# Fitting an Antibody to an Acidic Methyltransferase Surface

A glutamate on one of the target's helices sits where the antibody's heavy-chain loops converge, between an acidic loop and a small nonpolar patch. The target is the methyltransferase subunit of a type I restriction-modification system, possibly a single domain of it.

Target sequence: MAETNTSNVGFEKQIWDAACVLRGNLDASEYKSVVLGLIFLKYISDRFEVKYQELVDEGDGFEEDKDEYTAENIFFVPENARWSVIAAAAHTSEIGTVIDDAMRAIEQENKRLKDILPKNFARQELDKRRLGDVVDLFTNIQR

Starting antibody Fv: VH: EVQLVESGGGLVQPGGSLRLSCAASGFIFLQYQMSWVRQAPGKGPEWVANIYPDGKNKHYVDSVKGRFTISRDNAKNSLYLQMNSLRAEDTAVYYCARYNSNDKYFDYWGQGTLVTVSS VL: DIQMTQSPSSLSASVGDRVTVTCRASEFIRGYLNWYQQKPGKAPKVLIYAADNLQSGVPSRFSGSGSGTDFTLTISSLQPEDFATYYCQQSNSKTLTFGQGTKLEIK

Folding the sequences together gives this model.
Amino acid sequence: MAETNTSNVGFEKQIWDAACVLRGNLDASEYKSVVLGLIFLKYISDRFEVKYQELVDEGDGFEEDKDEYTAENIFFVPENARWSVIAAAAHTSEIGTVIDDAMRAIEQENKRLKDILPKNFARQELDKRRLGDVVDLFTNIQR
Amino acid sequence: EVQLVESGGGLVQPGGSLRLSCAASGFIFLQYQMSWVRQAPGKGPEWVANIYPDGKNKHYVDSVKGRFTISRDNAKNSLYLQMNSLRAEDTAVYYCARYNSNDKYFDYWGQGTLVTVSS
Amino acid sequence: DIQMTQSPSSLSASVGDRVTVTCRASEFIRGYLNWYQQKPGKAPKVLIYAADNLQSGVPSRFSGSGSGTDFTLTISSLQPEDFATYYCQQSNSKTLTFGQGTKLEIK
């Protein structure tokens, strides 16, 4: 993890807080993958939600039309991959599967992401209570 | 295997109320948009209402707006339809249906529950 | 609301026949058109989605075609289990609408 200048202090804090939640469950290389995967998922979700709300406000019913997003280089987030679904699953035994399904669904709808997103959140070695706590942490992140 | 089981149908007088339930199993319920679709005797299906996975985004056919409320409990894997101010034209078999939002079709349906509105 | 008109409303055919059913939308729906089969006393079952995609587990004798406003379901060689009512349904708008149905009966 590279040292960053003061303009990036908030991003490093978000990584640090998430790493502290996962400490003791995984070794360093594994929790970095989990944290970075979730950060990227949250980033994709936040950009999608901004455009989604813009389309809802226009009122023409295009908010579920993938072409409206790809025209602006915004990744389309399918319904089962939206952060509201992930957040609702945070404290269920299914959180790992829900995240893996979200990653798969995003890749299916956005071929430029094929095989990029991590899909091992359901593995037994990952403590699902701690994973849910990290999801809660990111749910409250402001960009 | 995906299963959807409706309950709560019955005979009711005009102006009355009923609450339909749908118990879901065999899939992660909280990932799916769900709908109620009804079918009056001798007629084609009519979509009634949908609800997004988060339980907040909902839509209704105009004829039931203000009278019907769709809701879900993701912890109980259950979908509901509260029907108030019932009318004779609401008489139908009510189906719980799972929506494939990527390809925009109903991929699984329950067996249905009959609602009869009659004096 | 988008009105869906099916034709014919009923049809008699024999086992082995090639059968076509048509569906017309009152406005442009792109390719967001689905076909369902329903047997008496049972819920509808999807056959074709997005105009021409065959649902998993549905026999290959079923096919769909069309775009825009005019759509067709074809059964290439009718089997005894295919006698049912068929519905088209559009998902282009938030208000989903079904056709009135085509009843396929044994001749």

All structures and binding changes here are computed, with each variant judged by its modelled interface rather than by experiment. Numbering is sequential along each chain. The glutamate is target Glu79, and the working design is the best one so far.

## Design 1

What do heavy-chain Q31N, Y52F and S101H do to the starting antibody?

Result: The predicted effect is strongly negative. No reliable complex emerges. In the original, heavy-chain Gln31 hydrogen-bonds to target Asp101, heavy-chain Tyr52 bonds to target Glu64, and heavy-chain Ser101 rests against Glu79. Shortening the glutamine, removing the hydroxyl or enlarging the serine could each disturb that fit.

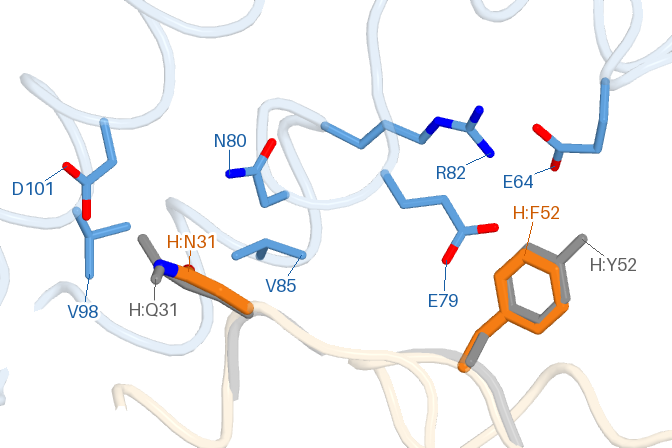
Heavy-chain Y52F and Q31N overlaid on the earlier pose near target Glu64, Glu79 and Asp101, with old side chains gray, new ones orange and target residues blue. Dashes in these pictures mark polar contacts in a single prediction; the text counts only contacts that most of the models share.

## Design 2

How does the starting antibody respond to heavy-chain L30K, Y52W and P53D?

Result: There is a large negative effect on predicted binding, and the placement becomes uncertain. Heavy-chain Leu30 and Pro53 normally touch target Ala89 and Val85. Charges are plausibly unwelcome on those nonpolar surfaces, while tryptophan lacks the hydroxyl that can bond to target Glu64.

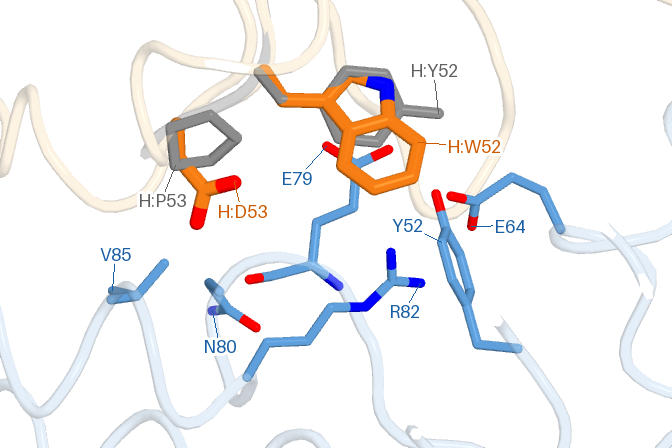
Heavy-chain Y52W and P53D overlaid on the earlier pose near target Glu64, Glu79 and Val85.

## Design 3

What follows from heavy-chain Y52Q and D54V with light-chain S93N?

Result: The predicted effect is positive, making this the working design. In CDR-H2, Gln52 gives up the tyrosine's contacts with target Glu64 and hydrogen-bonds to Glu79, as heavy-chain Ser101 now does too. Where Asp54 only grazed target Ser84, Val54 lies against Ser84 and Val85. Replacing an acid with a nonpolar group probably suits this spot, though the mutations share the credit. Light-chain position 93 has no consistent contact before or after.

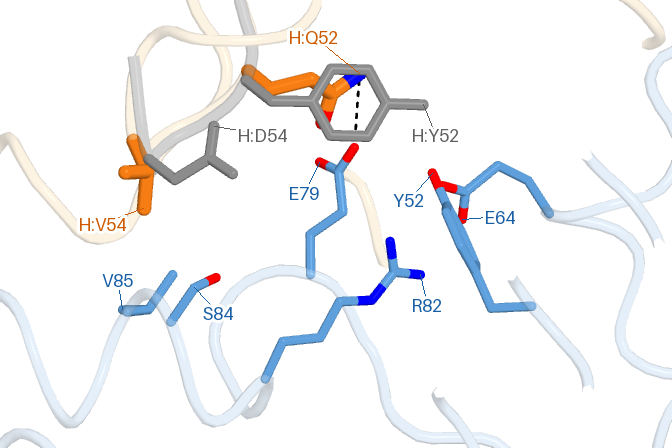
Heavy-chain Y52Q and D54V beside target Glu64, Glu79, Ser84 and Val85.

## Design 4

Does light-chain A51I change anything?

Result: The predicted effect is neutral, and the working design stands. Neither side chain at this CDR-L2 position engages the target. Heavy-chain Gln52 picks up a hydrogen bond to target Tyr52, with no evident benefit.

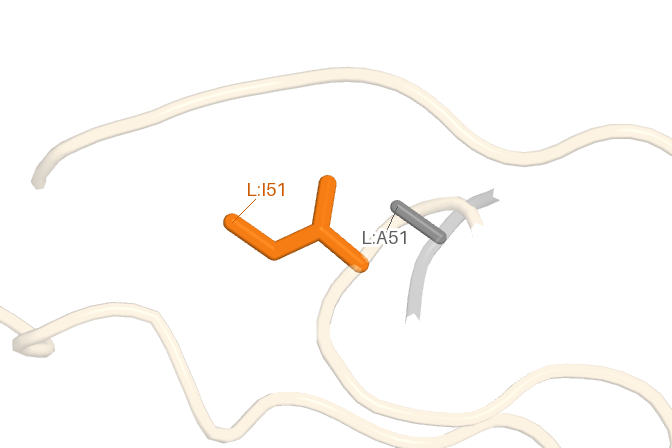
Light-chain A51I, with no target residue close enough to draw.

## Design 5

What if light-chain A51I comes with light-chain Y32S?

Result: Together they have a positive predicted effect, and both enter the working design. Since A51I alone is neutral, the gain seems to need Y32S, by itself or in combination. Neither position holds onto the target before or after, so contacts leave the improvement unexplained.

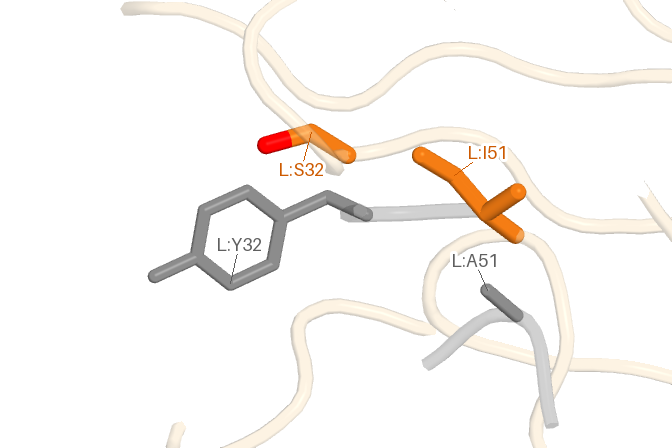
Light-chain Y32S and A51I, with no target residue in drawing range.

## Design 6

How do heavy-chain I28L and light-chain K94Y fare?

Result: The effect on predicted binding is negative. Heavy-chain Ile28 spans target Glu94, Thr97 and Val98, whereas leucine keeps only Glu94, suggesting that the branch position matters. Light-chain Tyr94 touches and hydrogen-bonds to target Glu63, which the lysine only brushes, but it also removes a positive charge beside an acidic loop. Either mutation could be responsible.

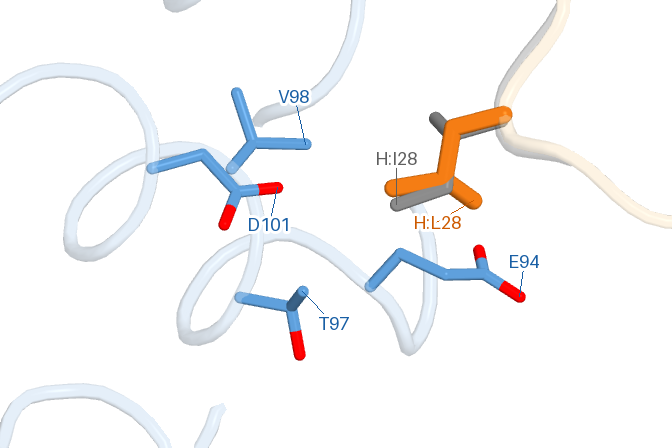
Heavy-chain I28L beside target Glu94, Thr97 and Val98.

## Design 7

What happens with heavy-chain L30F and S101D?

Result: The predicted effect is sharply negative, with no dependable pose. Heavy-chain Ser101 hydrogen-bonds to target Glu79, and an aspartate there would probably repel it. Phenylalanine also adds bulk where heavy-chain Leu30 meets target Ala89.

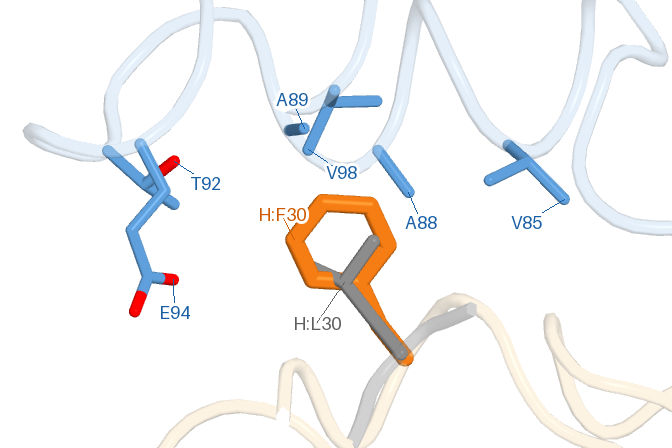
Heavy-chain L30F overlaid on the earlier pose near target Val85, Ala88, Ala89 and Val98.

## Design 8

What comes of two threonines, heavy-chain L30T and light-chain N93T?

Result: A large negative effect is predicted, and the complex cannot be placed with confidence. Threonine is shorter and more polar than heavy-chain Leu30, so it may cover target Ala89 poorly. Light-chain Asn93 only skims target Gly61 at this stage, but its replacement may also contribute.

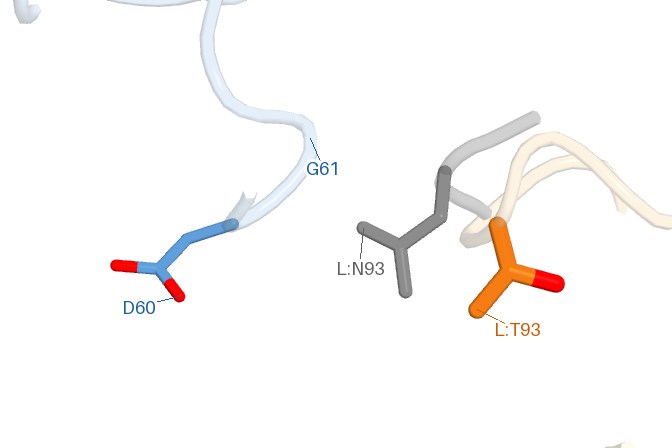
Light-chain N93T overlaid on the earlier pose near target Asp60 and Gly61.

## Design 9

Where do heavy-chain N57K and N102D with light-chain K94R lead?

Result: Their predicted effect is heavily negative. The model finds no trustworthy arrangement, although the original contacts are all faint: heavy-chain Asn57 with target Tyr52, heavy-chain Asn102 with target Pro78 and Glu109, and light-chain Lys94 with target Glu63. Repulsion between the new aspartate and Glu109 is possible, but such light contacts explain little.

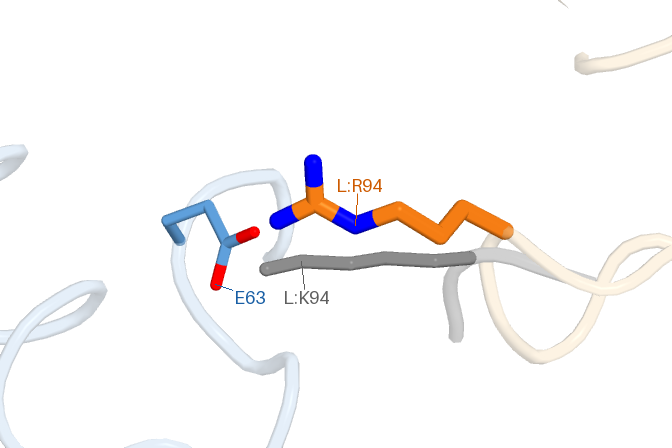
Light-chain K94R overlaid on the earlier pose near target Glu63.

## Design 10

What does heavy-chain P53A do by itself?

Result: The predicted effect is positive, and Ala53 joins the working design. Proline touches target Glu79 and Val85 but has no backbone NH to donate. Alanine gives up Val85 and hydrogen-bonds to Glu79 through its backbone, a likely source of the gain.

Nearby, heavy-chain Gln33 settles against Glu79 and bonds to target Glu64, and heavy-chain Gln52 bonds to target Tyr52. Heavy-chain Ser101 largely lets go of Glu79.

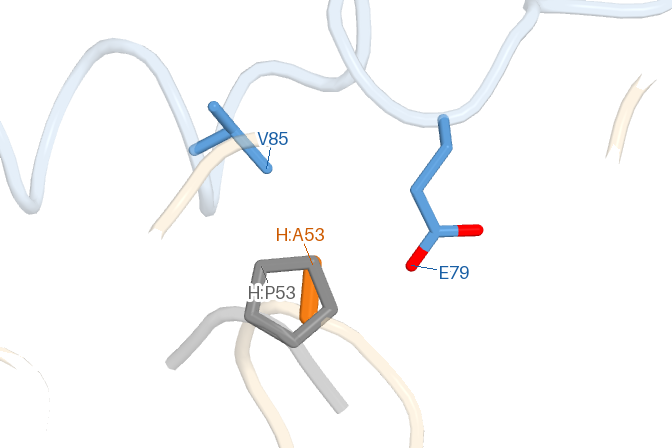
Heavy-chain P53A beside target Glu79 and Val85.

## Design 11

How do heavy-chain L30F and N57I combine with light-chain N93S?

Result: On balance, the predicted effect is negative. Heavy-chain Phe30 trades leucine's contact with target Ala88 for Val85 and Val98, keeping Ala89. Meanwhile heavy-chain Ile28 loses Glu94 and Val98, and heavy-chain Val54 loses Ala88, as though the ring displaces its neighbors.

Heavy-chain Ile57 touches target Val56 but cannot make asparagine's hydrogen bonds to target Tyr52 and Glu63. Light-chain Ser93 keeps target Phe62 and loses Gly61. Gains elsewhere, including a salt bridge from heavy-chain Asp103 to target Lys66, do not compensate.

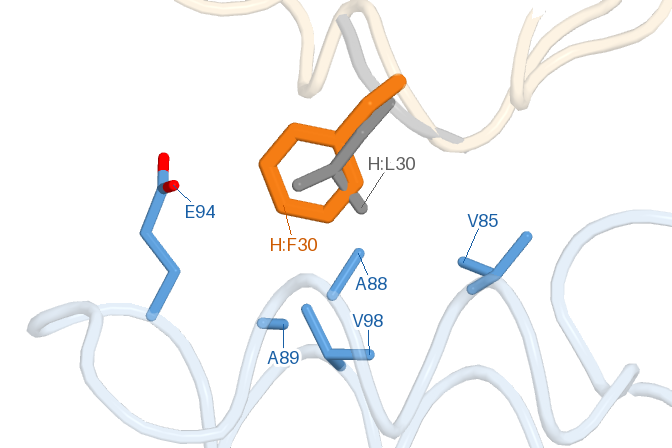
Heavy-chain L30F beside target Val85, Ala88, Ala89 and Val98.

## Design 12

What is the effect of heavy-chain L30Y alone?

Result: It is strongly negative in the prediction, leaving no credible pose. Here the loss belongs to one mutation. Heavy-chain Leu30 nestles against target Ala88 and Ala89, where a larger ring with a polar tip probably fits badly.

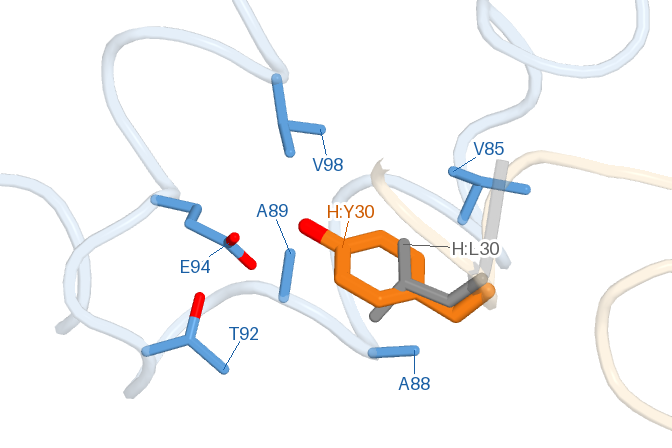
Heavy-chain L30Y overlaid on the earlier pose near target Ala88, Ala89 and Val98.

## Design 13

What do heavy-chain V54P and S101D bring?

Result: The predicted effect is again strongly negative, and the binding geometry is unresolved. Heavy-chain Val54 covers target Ser84, Val85 and Ala88, and proline may distort its loop. Heavy-chain Ser101 now only grazes Glu79, but aspartate would still put like charges close together, as in Design 7.

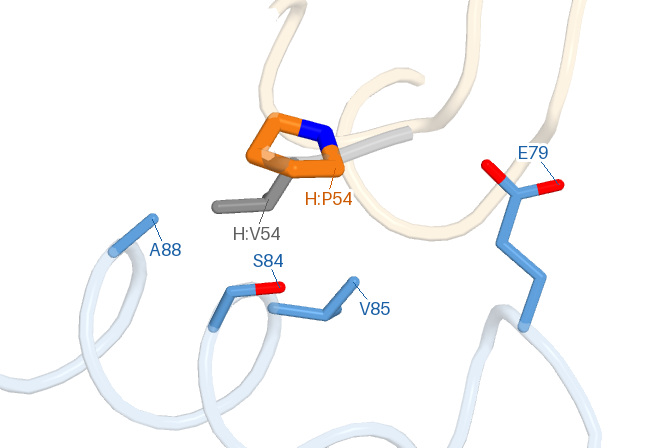
Heavy-chain V54P near target Ser84, Val85 and Ala88.

## Design 14

How does heavy-chain V54S perform with light-chain R30I and N93Q?

Result: These mutations have a large negative predicted effect, with no settled complex. Serine offers less nonpolar surface than valine to target Val85 and Ala88. Light-chain R30I removes a positive charge near target Asp67, and glutamine may be too long for the place Asn93 occupies against target Gly61 and Phe62. Their contributions cannot be separated.

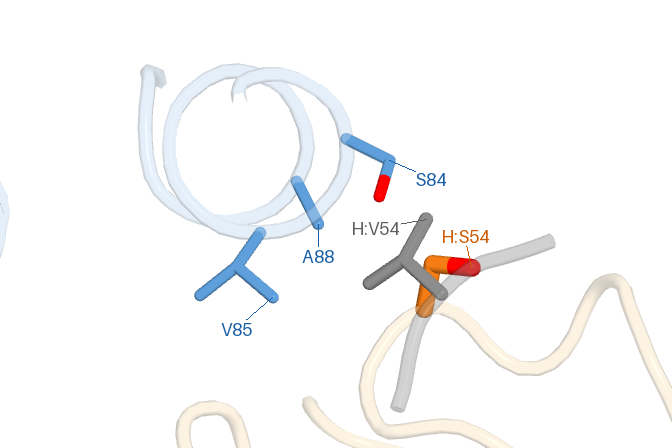
Heavy-chain V54S near target Ser84, Val85 and Ala88.

## Design 15

What happens when heavy-chain A53P and light-chain N93S restore two starting residues?

Result: The predicted effect is negative. Heavy-chain Pro53 regains target Val85 but forfeits the backbone bond to Glu79, consistent with Design 10. Heavy-chain Gln33 loses its bond to target Glu64, and heavy-chain Val54 slips off Ala88. Light-chain Ser93 lacks asparagine's hold on target Gly61 and Phe62, which may add to the loss.

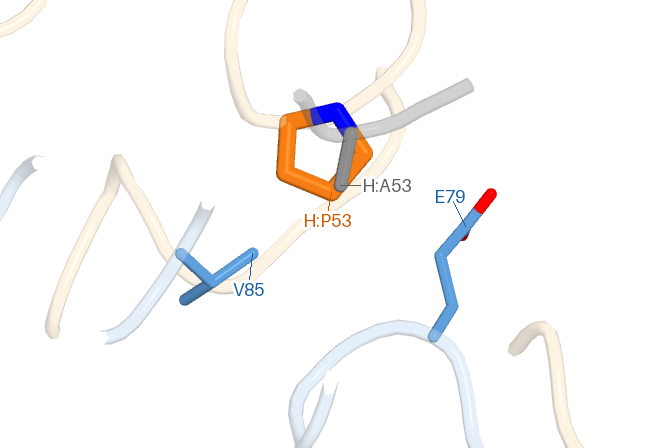
Heavy-chain A53P beside target Glu79 and Val85.

## What the target wants

Design 10 is the best overall, with a confidently modelled interface and far better predicted binding than the start. It carries heavy-chain Y52Q, P53A and D54V and light-chain Y32S, A51I and S93N.

Final sequence: VH: EVQLVESGGGLVQPGGSLRLSCAASGFIFLQYQMSWVRQAPGKGPEWVANIQAVGKNKHYVDSVKGRFTISRDNAKNSLYLQMNSLRAEDTAVYYCARYNSNDKYFDYWGQGTLVTVSS VL: DIQMTQSPSSLSASVGDRVTVTCRASEFIRGSLNWYQQKPGKAPKVLIYAIDNLQSGVPSRFSGSGSGTDFTLTISSLQPEDFATYYCQQSNNKTLTFGQGTKLEIK

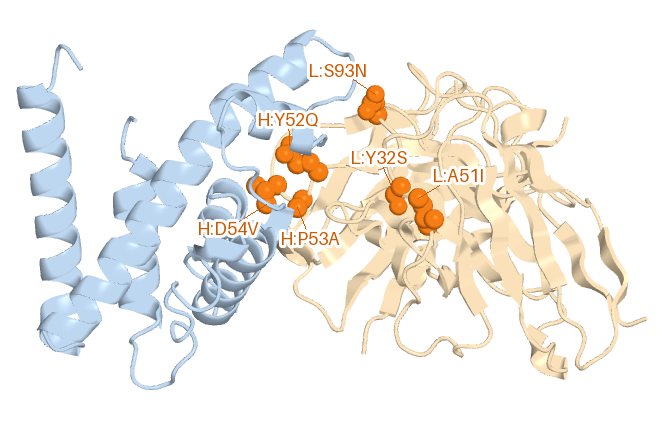
The final complex, with the target pale blue, the antibody pale orange and the mutated side chains as orange spheres.

The predictions favor hydrogen-bond donors facing the target's acids. Heavy-chain Gln33 and the backbone of Ala53 engage Glu79, while heavy-chain Gln31 meets Asp101. Heavy-chain Gln52 and Asn57 bond to target Tyr52, and heavy-chain Asn57, His59 and Lys104 engage the loop at Glu63 and Glu64. Light-chain Asn93 and Lys94 lie along target Gly59 to Phe62.

On the helical patch around target Val85, Ala88, Ala89 and Val98, they favor medium-sized aliphatic side chains: heavy-chain Ile28, Leu30 and Val54. Light-chain Ser32 with Ile51 is also preferred, for reasons the contacts do not reveal.

The best-supported things to avoid are tyrosine at heavy-chain 30 and proline at heavy-chain 53. Other replacements of Leu30, serine or proline at heavy-chain 54, and aspartate at heavy-chain 101 or 102 also look unfavorable, though they appear only alongside other mutations.